Substitutions in a minibinder against a bacterial DUF479 protein

The target is a DUF479 domain-containing protein from bacteria.

Target sequence: MNWLAHCYLSEPSPAFRVGSLLPDILRPHALGHLPVDYQAGIARHHRIDRFTDLHPIVLECRLRFPSPLRRYSGVLIDVFFDHILARDWDRYSPTPLHEFTADIYDAFDQCRDDLPTITATRLSRMRENDLLGSYANLSGITYALRRLAARLSRPFDLAASTGMLENQYEAFRSDFQLFFPELISHVKPGSPG

Starting binder sequence: MLTLEEMIEIAREDKWDVIASDDEIIESVKSFAKHYGDPKDPRETADQLEKYLLEVILKRAAV

Co-folded model of the target and the binder:
Amino acid sequence: MNWLAHCYLSEPSPAFRVGSLLPDILRPHALGHLPVDYQAGIARHHRIDRFTDLHPIVLECRLRFPSPLRRYSGVLIDVFFDHILARDWDRYSPTPLHEFTADIYDAFDQCRDDLPTITATRLSRMRENDLLGSYANLSGITYALRRLAARLSRPFDLAASTGMLENQYEAFRSDFQLFFPELISHVKPGSPG
Amino acid sequence: MLTLEEMIEIAREDKWDVIASDDEIIESVKSFAKHYGDPKDPRETADQLEKYLLEVILKRAAV
């Protein structure tokens, strides 16, 4: 899953919310040095990604992507599912998306002293552009996919995949609507690990 | 089950199209081995490792 889903599935404590994103931001050795309050969110991040990556619905969804896109299908699905979550937000939360994302950005500010200055600065930039809220728009998804492509060793237009999302939107949304309730049930307190 | 050494060897092959140091790749493989447990199929493990490395390394660039 991408960052909006990780925040949604986190507990409301600031350290848990920040910890739920840190595996995508910090290298693994840096995670072990964080205060104990972050470790539950870090562990949940890995449980979410393991459950998602092994799930039959997600594995079948990857087959919608033709080569060469299929190599990146896991990353593309994570971004597409965050788009659907943001667009359909009122189905999943009584709190408005903008109010929820503001609370997430407040959690980043509350935890800044526990983080490397570079990491705290990167998290602060998410507020400036409302990065998490921008996932509701195709322009926000296009921007996110262009930033992801910056780590590729060869030029590849990941953002061209938004045409696939538009053309097959109801198919991706149907997959998300079947998958996401199972993921919620898996991460609830007392769920089998 | 793939060993940690076998997983590192797979990740070092030039099929991973990401800008990352050897240390970042090795560290990410160790984290994958810790959190993904013991898949029943070595081919399925290699596919999951590829997906994991792409997600973790690419997402660090997206912030």

Every structure and outcome here is a computational prediction, and none comes from an assay.

Does the Ser31Phe variant retain less affinity than the starting binder, our first reference? No, it is predicted to retain about the same. In binder helix 2, serine rests against target Pro28. Phenylalanine also reaches target His46, but that residue loses its hydrogen bond to binder His35, perhaps cancelling the gain. The reference stays.

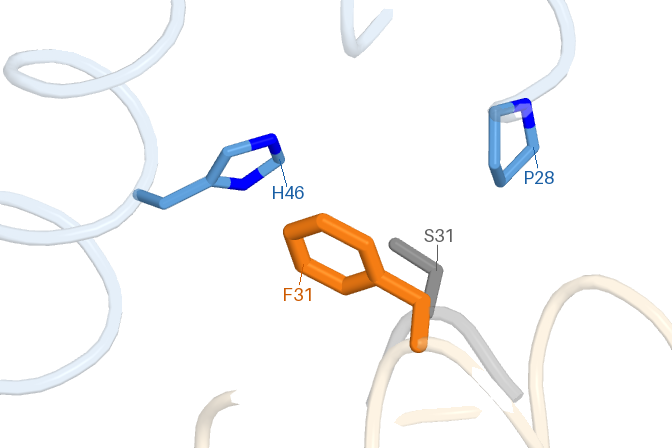
Ser31Phe beside target Pro28 and His46, with the old side chain gray, the new one orange and target residues blue. The close-ups each come from a single predicted structure, whose polar contacts are dashed; the description keeps to bonds found in a majority of the models.

How does Tyr52Asn alter recognition of the target? Predicted recognition worsens sharply, and the substitution is dropped. The tyrosine, in binder helix 3, only grazes target His46, yet with asparagine the binder cannot be placed reliably. So slight a contact does not explain the loss, and the ring may instead support the binder's own fold.

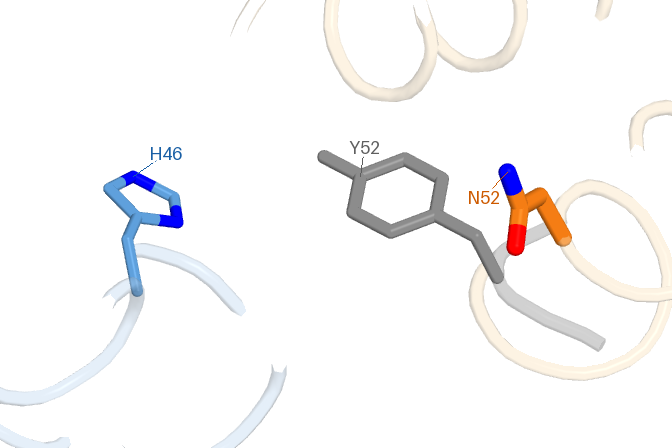
Tyr52Asn beside target His46.

Do Gly37Asn and Leu58Ile strengthen or weaken the complex? Neither, as modelled, so the reference stays. In a binder loop, Asn37 brushes target Arg50, where glycine has no steady partner. In helix 3, Ile58 keeps leucine's contacts with target Leu148 and Leu152 but loses Arg151. Hydrogen bonds to target His29 and His46 also disappear, at little apparent cost.

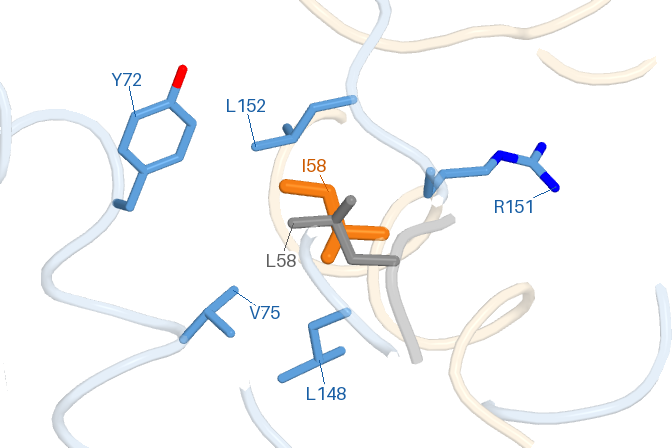
Leu58Ile among target Tyr72, Val75, Leu148, Arg151 and Leu152.

What does Tyr52Ile do to affinity? It lowers predicted affinity greatly. The light touch on target His46 again gives way to an uncertain binding arrangement. Neither polar asparagine nor hydrophobic isoleucine can stand in, suggesting that tyrosine's size or aromatic shape matters. The binder keeps Tyr52.

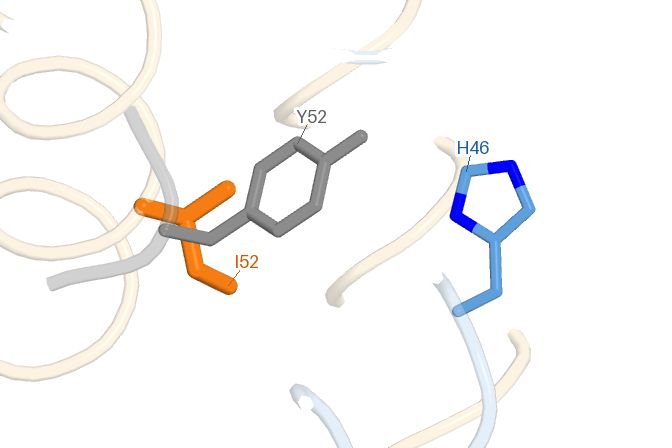
Tyr52Ile beside target His46.

Does the Lys51Asn variant retain less affinity than the reference? No, it is predicted to hold far more, and becomes the reference. In binder helix 3, lysine lies against target Asp53, Arg62 and Gly74, forming a salt bridge with Asp53. Asparagine keeps only the Arg62 contact. Farther along, binder Lys59 replaces Leu58 against target Leu148, and binder Ala62 settles against target Arg147. These contacts do not readily explain so large a gain, though the shorter side chain may let the helix seat better.

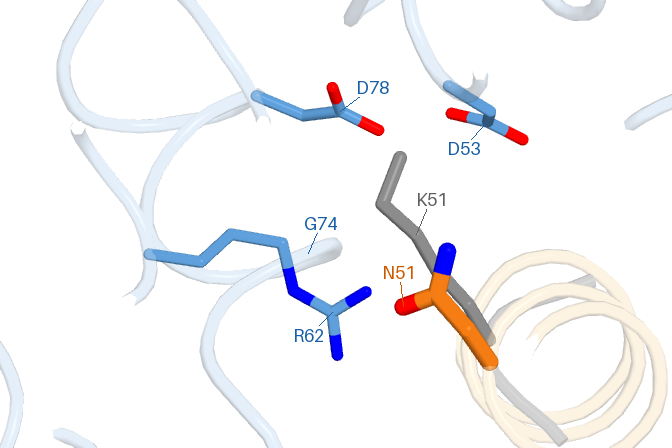
Lys51Asn with target Asp53, Arg62, Gly74 and Asp78.

How do Asp17Ala and Glu50Phe alter recognition? Computed recognition becomes far worse, and both are dropped. Binder Asp17, in a loop, and Glu50, in helix 3, each form a salt bridge with target Arg71. Alanine preserves backbone bonding to target Ser153 and phenylalanine leans on the arginine, but neither offers a negative charge. Lost charge pairing is the likely cause, although this trial cannot divide the blame.

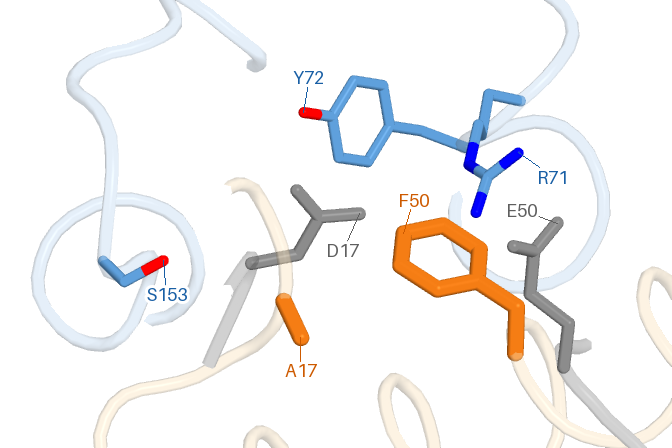
Asp17Ala and Glu50Phe with target Arg71, Tyr72 and Ser153.

Do Glu55Lys and Val56Lys strengthen or weaken the complex? They strengthen the modelled complex, and both enter the reference. In binder helix 3, Glu55 sits near the like charges of target Asp53 and Asp78, while Val56 has no steady contact. Lys55 forms salt bridges with both aspartates, and Lys56 pairs with target Asp24 and Asp49 and hydrogen bonds to target His45. Together they appear to turn repulsion into attraction at this acidic patch.

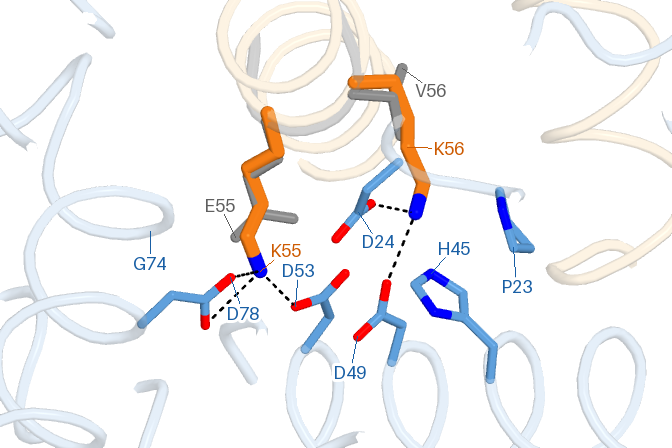
Glu55Lys and Val56Lys with target Asp24, His45, Asp49, Asp53 and Asp78.

What does Ile19Phe do to affinity? It leaves predicted affinity about unchanged, and is not kept. Either residue in this binder loop hydrogen bonds through its backbone to target Arg151 and rests against target Leu152 and Ser153. The ring adds contact with that arginine, but the shared backbone bonding may matter more.

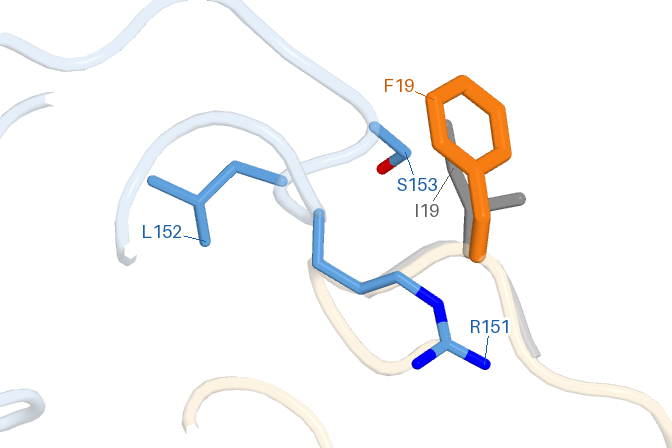
Ile19Phe with target Arg151, Leu152 and Ser153.

Does the His35Leu variant retain less affinity than the reference? No, its computed affinity is about the same, and histidine stays. In binder helix 2, leucine gives up the hydrogen bond to target His46 but still lies against it and keeps the backbone bond to target Arg50. The side-chain bond therefore looks dispensable.

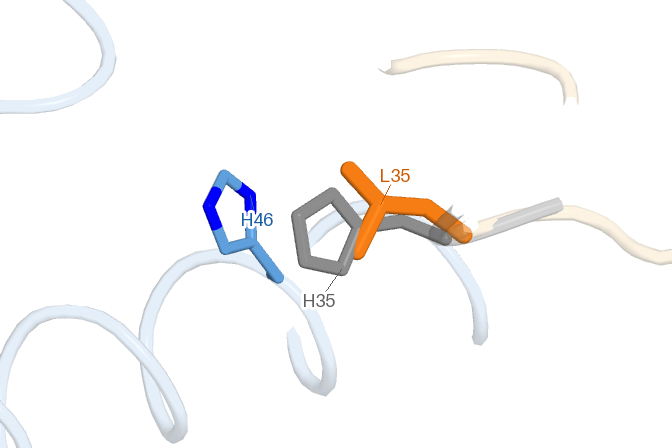
His35Leu beside target His46.

How does Glu27Lys alter recognition? Predicted recognition worsens, so the reference stands. In binder helix 2, glutamate fits against target Arg27, Pro28 and His29, with a salt bridge to the arginine and hydrogen bonds to the histidine. Lysine merely skims the proline and histidine, plausibly because the arginine repels it.

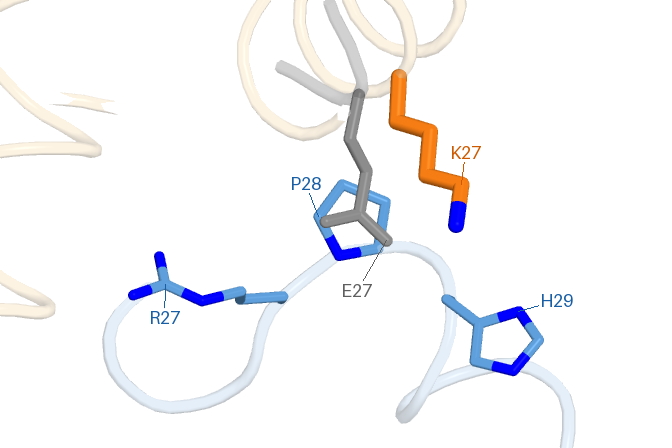
Glu27Lys with target Arg27, Pro28 and His29.

Does Ser31Glu strengthen or weaken the complex? It is predicted to do neither, and serine stays. Like phenylalanine, glutamate keeps the contact with target Pro28 and extends to His46. This binder position seems to tolerate very different side chains.

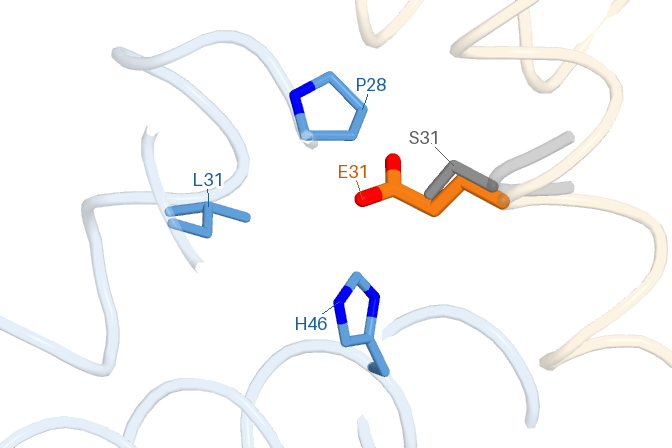
Ser31Glu with target Pro28, Leu31 and His46.

What does Trp16Glu do to affinity? It leaves computed affinity much the same, and is not kept. This binder loop residue hydrogen bonds to target Ser153 through its backbone before and after, which may be why replacing a large ring with an acid matters little.

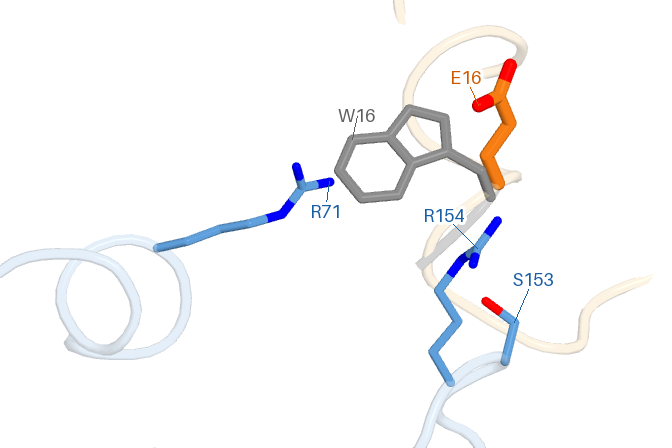
Trp16Glu with target Arg71, Ser153 and Arg154.

Does the variant with Trp16Lys and Glu27Asp retain less affinity? No, it is expected to retain about the same, so the reference stays. Binder Lys16 preserves the backbone bond to target Ser153. Binder Asp27 loses the hydrogen bond to the side chain of target His29, but keeps the one to its backbone and the salt bridge with target Arg27. Set beside Glu27Lys, this suggests that charge matters more than length there.

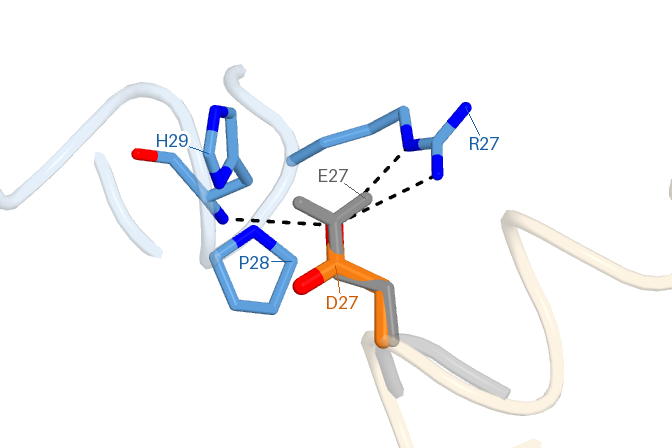
Glu27Asp with target Arg27, Pro28 and His29.

How does Lys15Leu alter recognition? Predicted recognition improves, giving a new reference. In binder helix 1, lysine has no steady target contact, whereas leucine lightly touches target Arg71, which also gains a hydrogen bond to the backbone of binder Asp14. Elsewhere, binder Leu58 meets target Tyr72 and binder Lys59 meets target Val75. Removing a positive charge near the arginine may ease the approach.

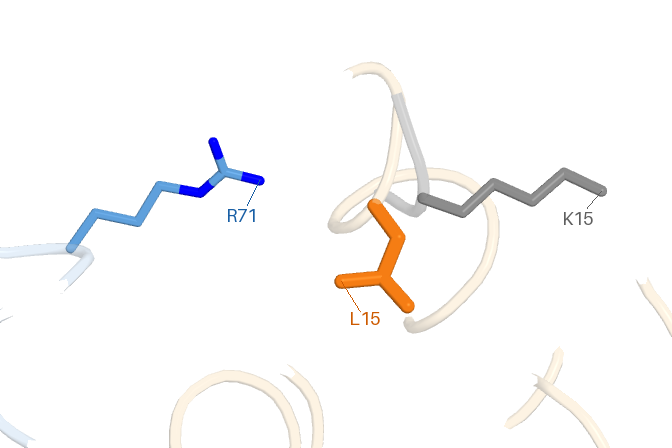
Lys15Leu beside target Arg71.

Do Asn51Trp and Arg60Ser strengthen or weaken the complex? They weaken the modelled complex, and both helix 3 substitutions are dropped. Tryptophan spreads beyond target Arg62 onto Asp53, Val58, Leu59 and Gly74. Serine gains a hydrogen bond to target Arg151, but loses arginine's backbone bond with target Asp24 and its contacts with Ile25 and Arg27. Either the added bulk or the lost anchoring could be responsible.

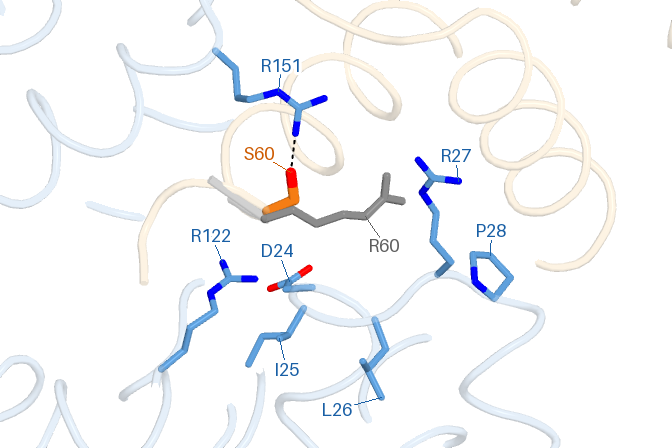
Arg60Ser with target Asp24, Ile25, Arg27, Arg122 and Arg151.

What do Pro39Leu and Ala61Gly do to affinity? They raise predicted affinity, and both join the reference. In a binder loop, leucine reaches target Leu54, where proline has no steady contact, and neighbouring binder Asp38 gains a salt bridge with target Arg50. In helix 3, glycine trades alanine's firmer contact with target Arg151 for glancing ones with Arg147, Ala150 and Arg151. Hydrophobic contact and a freer backbone may both help, but neither substitution is tested alone.

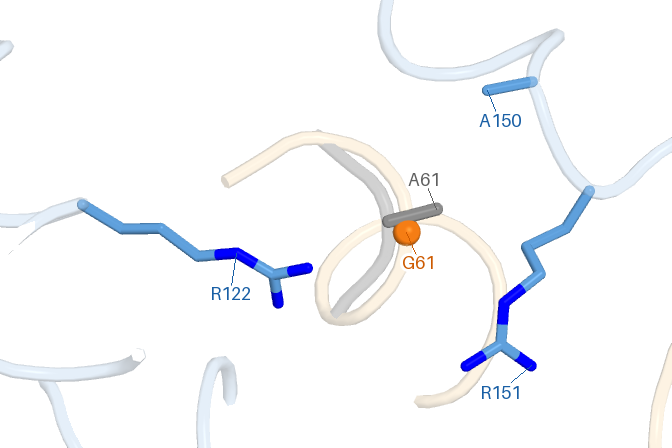
Ala61Gly with target Arg122, Ala150 and Arg151.

The best design of the series carries Lys15Leu, Pro39Leu, Lys51Asn, Glu55Lys, Val56Lys and Ala61Gly. It ranks far above the start, and its interface is predicted with confidence.

Final binder sequence: MLTLEEMIEIAREDLWDVIASDDEIIESVKSFAKHYGDLKDPRETADQLENYLLKKILKRGAV

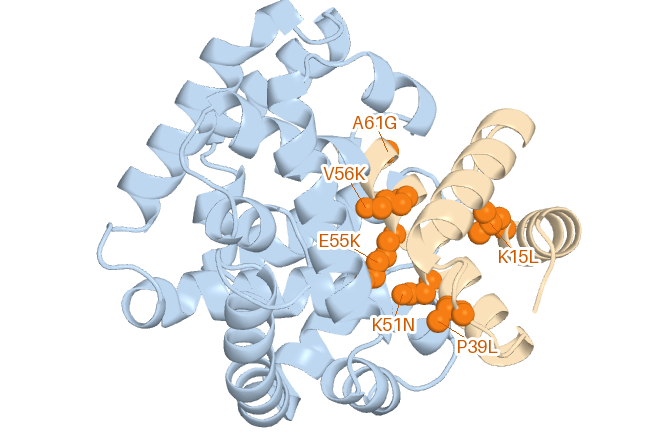
The final complex, with the target pale blue, the binder pale orange and side chains that differ from the start as orange spheres.

The predictions favor a binder that matches this target's charges patch by patch. Helix 3 carries much of the interface, with lysines at 55, 56 and 59 facing target Asp24, Asp49, Asp53 and Asp78, and leucines at 54 and 58 resting against target Tyr72, Leu148 and Leu152. Acids suit binder positions 17 and 50, opposite target Arg71, and position 27, opposite target Arg27. The binder's backbone at 17 and 19 holds the target loop from Arg151 to Ser153.

On the binder, the predictions also favor asparagine over lysine at 51, leucine over lysine at 15, and Leu39 together with Gly61, while positions 16, 19, 31 and 35 tolerate the replacements tried. They argue against lysine at 27, removing the acids at 17 and 50 together, combining Trp51 with Ser60, and exchanging Tyr52 for a smaller, nonaromatic residue, however little it touches the target.